# Nanobody mutations against 2,4-dihydroxyhept-2-ene-1,7-dioic acid aldolase

The target is 2,4-dihydroxyhept-2-ene-1,7-dioic acid aldolase from Pseudomonadota, possibly a single domain of it: MPASRAVVPTAHASRYLQQLCKHWGHKFEVSFDPAQGRVKLPFGPVDLLADDVALTVTCTIEGDGDLARMQQVVADHLNRFAHREGELAFAWQPLA

The starting nanobody, numbered sequentially like the target, is: QVQLQESGGGLVQTGGSLRLSCKASGRIDDLLLMAWSRQAPGKQREFVASILIDDNSAYYSGSVKGRFTVSRDNAKETVYLQMNDLKPEDSAVYYCAALTLYEYGNREYVSTYWGRGTQVTVSS

Modelled complex:
């Protein structure tokens, strides 16, 4: 079960978390509050943790999905919300 | 619980340099990121720079990119901020922050710890 995590530096983590979860809540199973969220994508779950200095994003593949594609889909959507501060940096690290 | 101790602030002329240090101690096993933020009088605290613990990747706000460098000494659990070509608008209290991951119940959480800050004053 491949998984990866990106610790994304931003002062607006809770805003991006909530925007992503509200956006995807129309299509997928989502639960969230201002500090944490989970979206069940077809690939598997994406988990989000928001804090003052970073948004922590964890992607987990369930089944035979493509982790790199999942990473790209999540990063692309978050970057749409981050237009004013410029492109967010996603340094994906595999989880053991 | 993480304790952060900043040092290295002071008074410097425009165009000058300072190097800030931040030593982390306590429960630092689950440290994900260390960062520098700053707050000038009458302004909100703003991001300056951060460094990821896993691979030491560094990130900068646009206003300091090219002038400031963040680095880390793994052996001393210390993060540095080298500030070059300082400008009056860089004057602020600089705060060190540490982001940690922890588990409670069956869930993961993050916490940010802040230092007390160190004053940087850049004179015209």
């Amino acid at each position: 079960m491949p998984a990866s995590r990106a610790v994304v530096p931003t002062a607006h983590a809770s805003r991006y978390l909530q925007q992503l979860c509200k956006h995807w809540g129309h299509k997928f199973e989502v639960s969230f509050d201002p500090a944490q969220g989970r979206v069940k994508l077809p690939f598997g779950p994406v988990d989000l943790l928001a804090d003052d200095v970073a948004l922590t994003v964890t992607c987990t593949i369930e089944g035979d999905g493509d982790l790199a594609r999942m990473q790209q889909v999540v990063a692309d959507h978050l970057n749409r919300f981050a237009h004013r501060e410029g492109e967010l940096a996603f340094a994906w690290q595999p989880l053991a | 619980q993480v304790q952060l101790q900043e040092s290295g602030g002071g008074l410097v002329q425009t165009g000058g340099s300072l190097r800030l240090s931040c030593k982390a101690s306590g429960r630092i096993d689950d440290l994900l990121l260390m960062a520098w933020s700053r707050q000038a009088p009458g302004k909100q605290r703003e991001f300056v720079a951060s460094i990821l613990i896993d691979d030491n990747s560094a990130y900068y706000s646009g206003s300091v990119k090219g002038r400031f460098t963040v680095s880390r000494d793994n052996a001393k659990e210390t993060v540095y901020l080298q500030m070059n070509d300082l400008k009056p608008e860089d004057s602020a209290v600089y705060y060190c922050a540490a982001l940690t991951l922890y588990e409670y119940g069956n869930r993961e959480y993050v916490s940010t710890y802040w230092g007390r800050g160190t004053q940087v004053t850049v004179s015209s």

All structures and outcomes here are computed predictions, and none has been checked by experiment.

## Ser111Thr

Ser111, in the nanobody's CDR3 loop, only grazes target Asp51. What does the extra methyl group of threonine do?

Predicted binding is essentially unchanged, so the starting design remains the baseline. Thr111 makes the same marginal contact, which suggests that the methyl adds little.

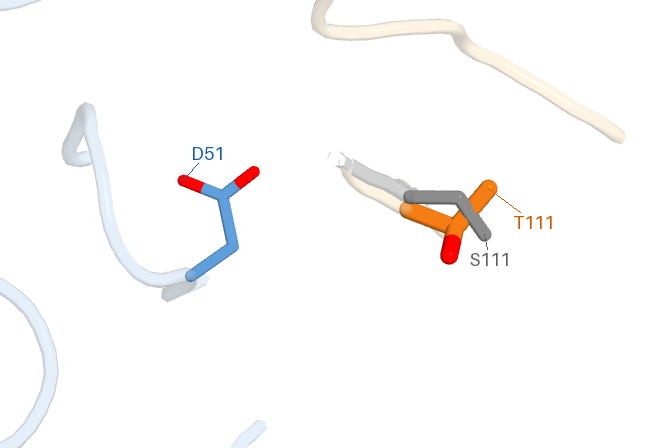
Ser111Thr beside target Asp51, with the old side chain in gray, the new one in orange and the target residue in blue. Only one of the repeated predictions is pictured each time, with dashes for its possible hydrogen bonds; the text counts only contacts that most of the models share.

## Tyr109Asp

CDR3's Tyr109 brushes target Gln36 and Leu49. How does a short, acidic aspartate fare there?

This mutant is far inferior by the score, and the nanobody can no longer be placed reliably on the target. Tyrosine's light contacts do not explain so large a loss.

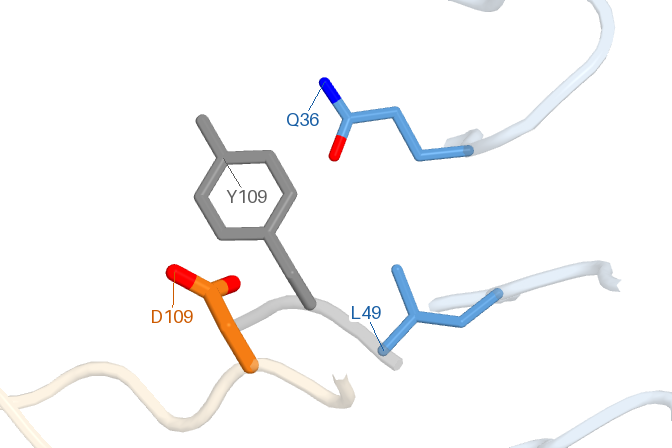
Tyr109Asp with target Gln36 and Leu49.

## Leu99Phe

Leu99 of CDR3 rests against target Asp51 and Val53. What happens when it becomes phenylalanine?

The mutation is predicted to impair binding severely. No dependable model of the complex emerges, perhaps because the rigid ring is too large for the space leucine fills.

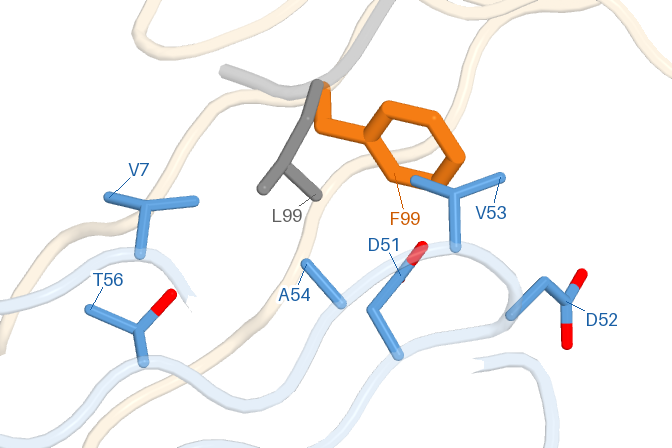
Leu99Phe laid onto the baseline's pose, with target Val7, Asp51, Asp52, Val53, Ala54 and Thr56.

## Arg107Tyr

In CDR3, Arg107 forms a hydrogen bond with target Gln36. How does tyrosine compare?

By the score it is far inferior, and its binding position is uncertain. Tyrosine can also donate a hydrogen bond, but it may lack the reach and flexibility that arginine brings here.

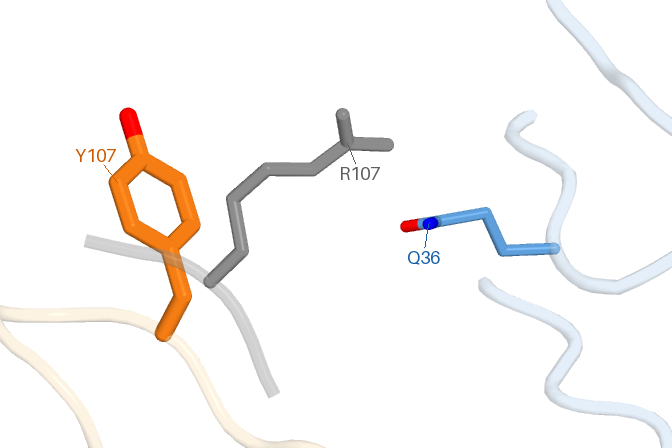
Arg107Tyr superimposed on the baseline's pose, beside target Gln36.

## Leu101Phe

CDR3's Leu101 makes glancing contact with target Arg5 and Leu49. What is the effect of a larger, aromatic phenylalanine?

It is predicted to impair binding greatly and leaves the interface poorly defined. The faint original contacts offer no clear explanation, although the ring might disturb the loop.

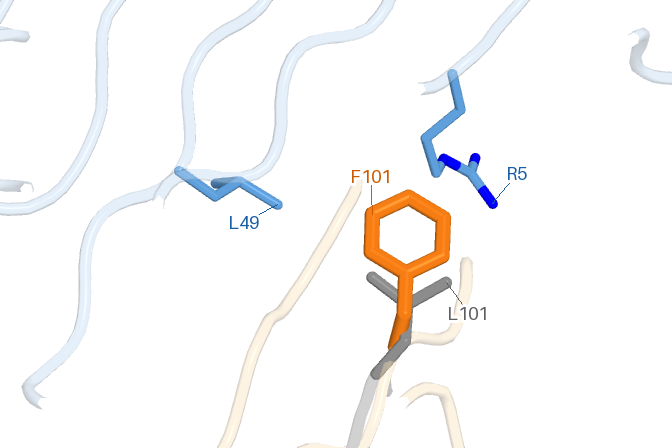
Leu101Phe near target Arg5 and Leu49.

## Glu108Thr

Glu108 in CDR3 forms a salt bridge with target Arg5. What follows from changing it to threonine?

The mutant is markedly inferior by the score, with no trustworthy bound arrangement. Threonine is short and uncharged, so the loss of the salt bridge is the likely cause.

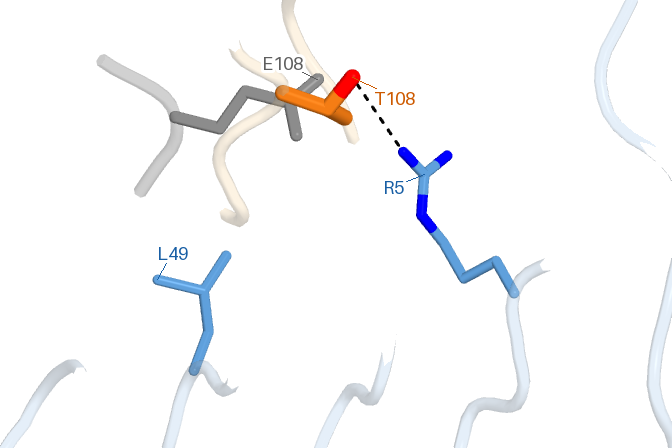
Glu108Thr with target Arg5 and Leu49.

## Ala97Val

At the base of CDR3, Ala97 lies just within reach of target Val53. How does enlarging it to valine affect the design?

Binding is predicted to be severely impaired, and the new contacts cannot be established. A branched side chain may crowd the foot of the loop, although the contacts alone do not show this.

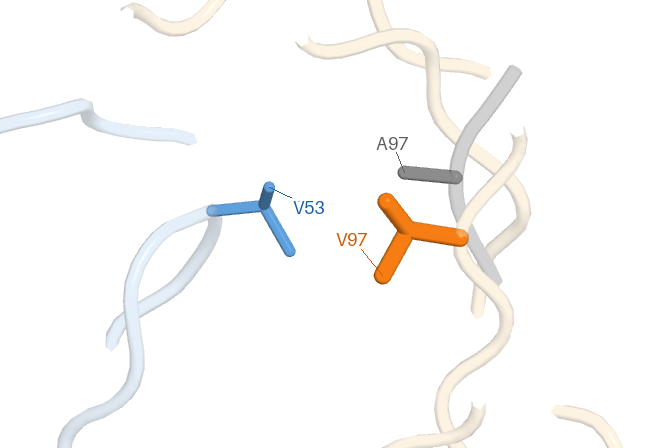
Ala97Val beside target Val53.

## Val110Asn

CDR3's Val110 sits against target Leu49 and Asp51. What does a polar asparagine do between these neighbors?

It is far inferior by the score and yields no convincing complex. Asparagine lacks valine's methyl groups and its branch at the beta carbon, which may matter for packing against target Leu49.

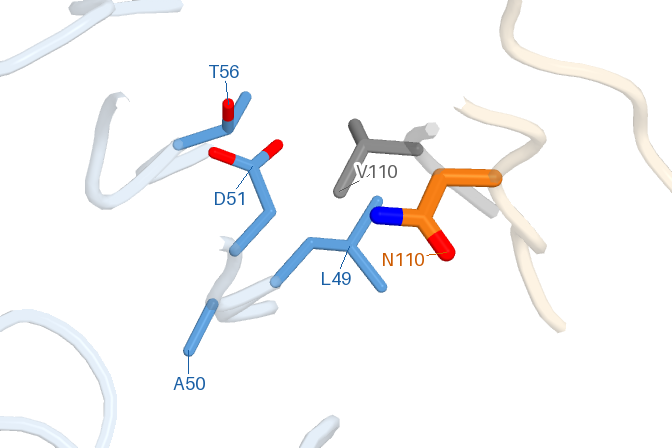
Val110Asn among target Leu49, Ala50, Asp51 and Thr56.

## Leu101Tyr

The baseline's Leu101, in CDR3, skims target Arg5 and Leu49. How does tyrosine, a ring bearing a hydroxyl, perform there?

Like phenylalanine, it is predicted to impair binding heavily and leaves the nanobody's placement unresolved. Together, the two mutants suggest that aromatic bulk suits this position poorly.

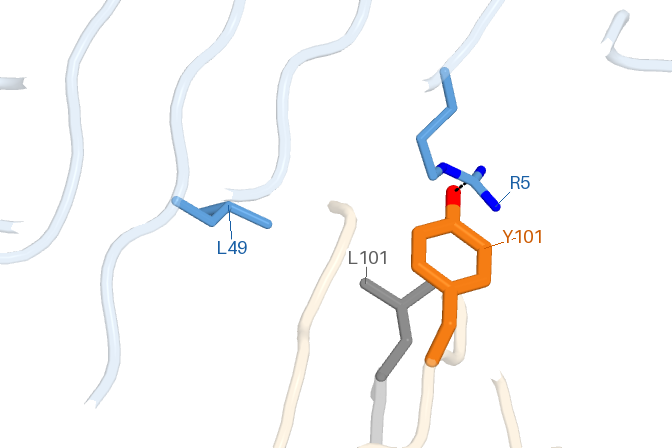
Leu101Tyr near target Arg5 and Leu49.

## Tyr109Leu

Tyr109 of CDR3 lightly touches target Gln36 and Leu49. What if its replacement is a hydrophobic leucine?

The result is far inferior by the score, with no reliable contacts to inspect. Since both leucine and aspartate fare badly, tyrosine may help to shape the loop in this baseline.

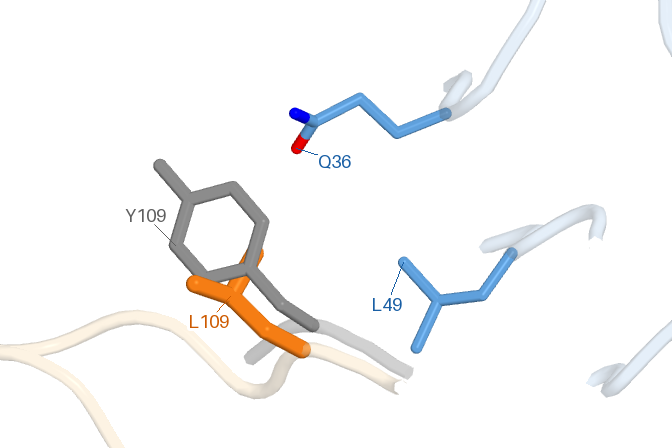
Tyr109Leu with target Gln36 and Leu49.

## Val110Thr

Val110 in CDR3 leans on target Leu49 and Asp51. What comes of threonine, which exchanges one methyl for a hydroxyl?

This mutation is predicted to improve binding greatly, and the mutant becomes the baseline. Thr110 still packs against target Leu49 and now forms a hydrogen bond with target Asp51. It probably succeeds where asparagine does not because it keeps valine's branched shape while giving the carboxylate a polar partner.

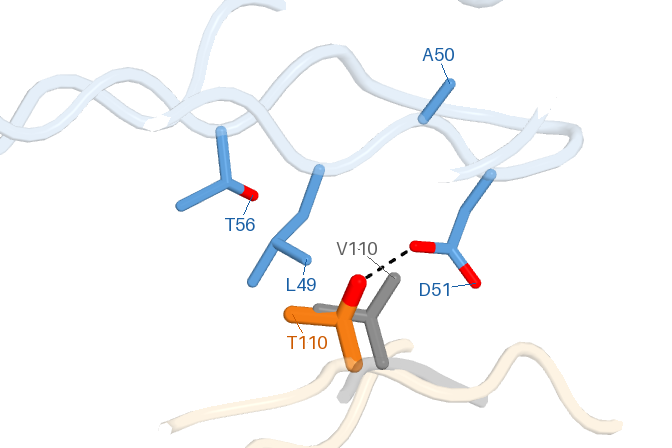
Val110Thr among target Leu49, Ala50, Asp51 and Thr56.

## Tyr109Arg

With Val110Thr in place, CDR3's Tyr109 still only brushes target Gln36 and Leu49. How does a positively charged arginine fare?

The score is about level, and the baseline keeps tyrosine. Arg109 grazes the same residues, while nanobody Asp55 regains a hydrogen bond to target Gln93 seen in the starting design. Arginine's long, flat-ended side chain may replace tyrosine better than aspartate or leucine can, but the changed baseline could also explain the tolerance.

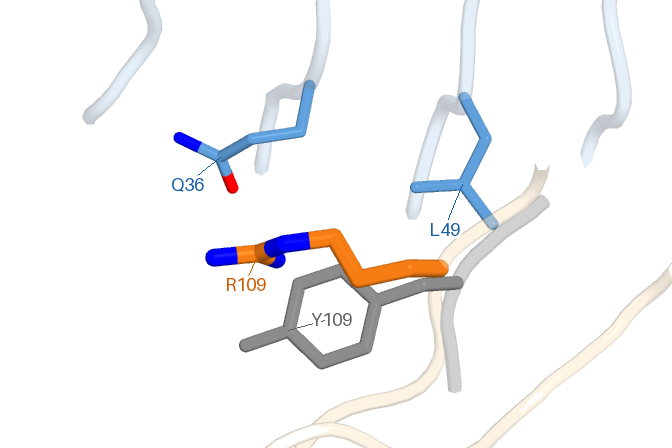
Tyr109Arg with target Gln36 and Leu49.

## Ala58Thr

Ala58, in CDR2, has no consistent contact with the target. Does threonine make a difference?

Predicted binding hardly moves, and the mutation is not kept. Thr58 also finds no lasting partner on the target, which probably explains the neutral result.

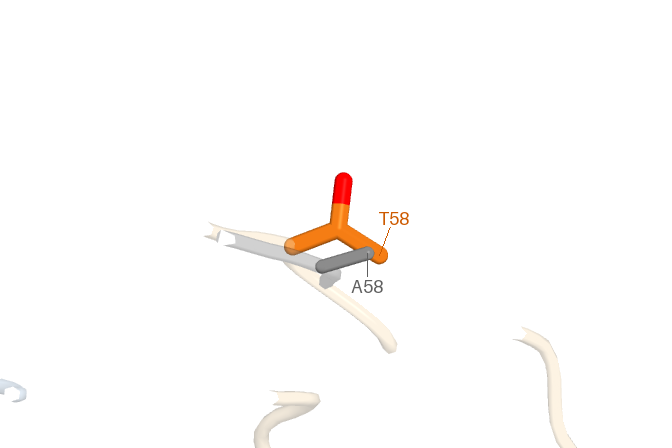
Ala58Thr, with no target residue close enough to be drawn.

## Glu108Trp

CDR3's Glu108 retains its salt bridge to target Arg5 in the current baseline. What happens with tryptophan in its place?

By the score, this mutant is far inferior, and its bound geometry is uncertain. Aromatic rings can stack against arginine, but the losses with both tryptophan and threonine suggest that the negative charge matters here.

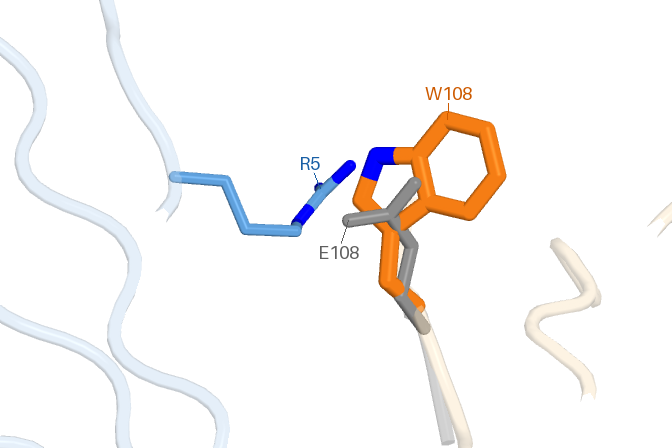
Glu108Trp beside target Arg5.

## Thr110Gly

Thr110 of CDR3 contacts target Leu49 and forms a hydrogen bond with target Asp51. What does changing it to glycine do?

The change is predicted to impair binding severely, so threonine stays. No credible complex is obtained, plausibly because glycine removes both side-chain interactions and loosens the backbone.

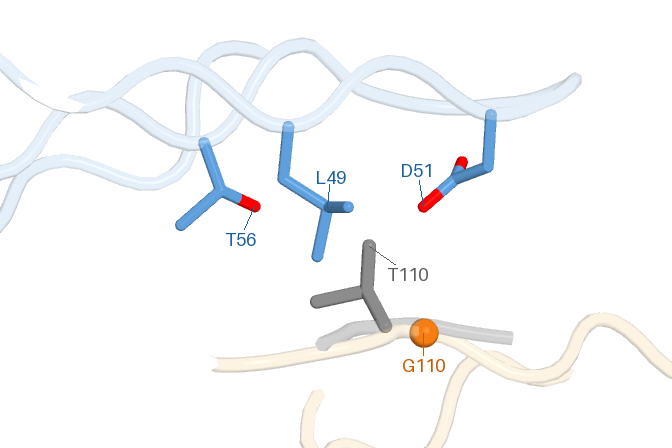
Thr110Gly with target Leu49, Asp51 and Thr56.

## Asp54Ala

In CDR2, Asp54 scarcely reaches target Gln93. What is the effect of trimming it to alanine?

The mutant is superior by the score and becomes the baseline. Nanobody Ala54 now packs against target Gln93. A small, neutral side chain may settle there more easily than a carboxylate, which is costly to strip of water.

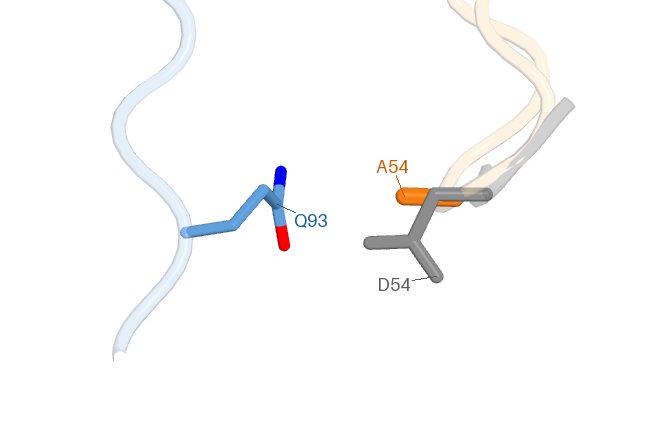
Asp54Ala beside target Gln93.

## Asp54Ala/Val110Thr

The best design overall carries Asp54Ala/Val110Thr and is far superior to the starting nanobody by the score.

Its sequence is: QVQLQESGGGLVQTGGSLRLSCKASGRIDDLLLMAWSRQAPGKQREFVASILIADNSAYYSGSVKGRFTVSRDNAKETVYLQMNDLKPEDSAVYYCAALTLYEYGNREYTSTYWGRGTQVTVSS

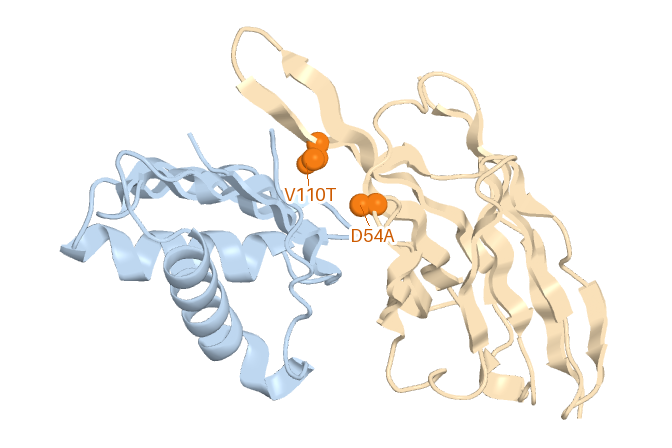
The whole final complex, with the target in pale blue, the nanobody in pale orange and the side chains of Asp54Ala/Val110Thr as orange spheres.

## What this target wants from a binder

The predictions favor a CDR3 that meets the target's strands with closely fitted, often polar side chains. Nanobody position 110 does best with threonine, which serves both the hydrophobic Leu49 and the acidic Asp51 of the target. Nanobody Glu108 supplies a negative charge for target Arg5, and nanobody Arg107 offers a long hydrogen-bond donor to target Gln36. In CDR2, a small, neutral alanine at position 54 is preferred to aspartate beside target Gln93.

In the confidently modelled final complex, nanobody Leu32, Leu33, Leu52 and Tyr59 cover target Val7 and Pro9. Nanobody Thr112 and Trp114 pack against target Val53 and form hydrogen bonds with target Asp51 and Asp52, respectively. None of these nanobody positions is varied here, so their importance is inferred from structure alone.

The predictions disfavor aromatic rings at nanobody positions 99, 101 and 107, extra bulk at 97, loss of the charge at 108, aspartate or leucine at 109, and asparagine or glycine at 110. Several of these positions make only faint contact with the target, so a light touch does not mean that a residue can be changed freely.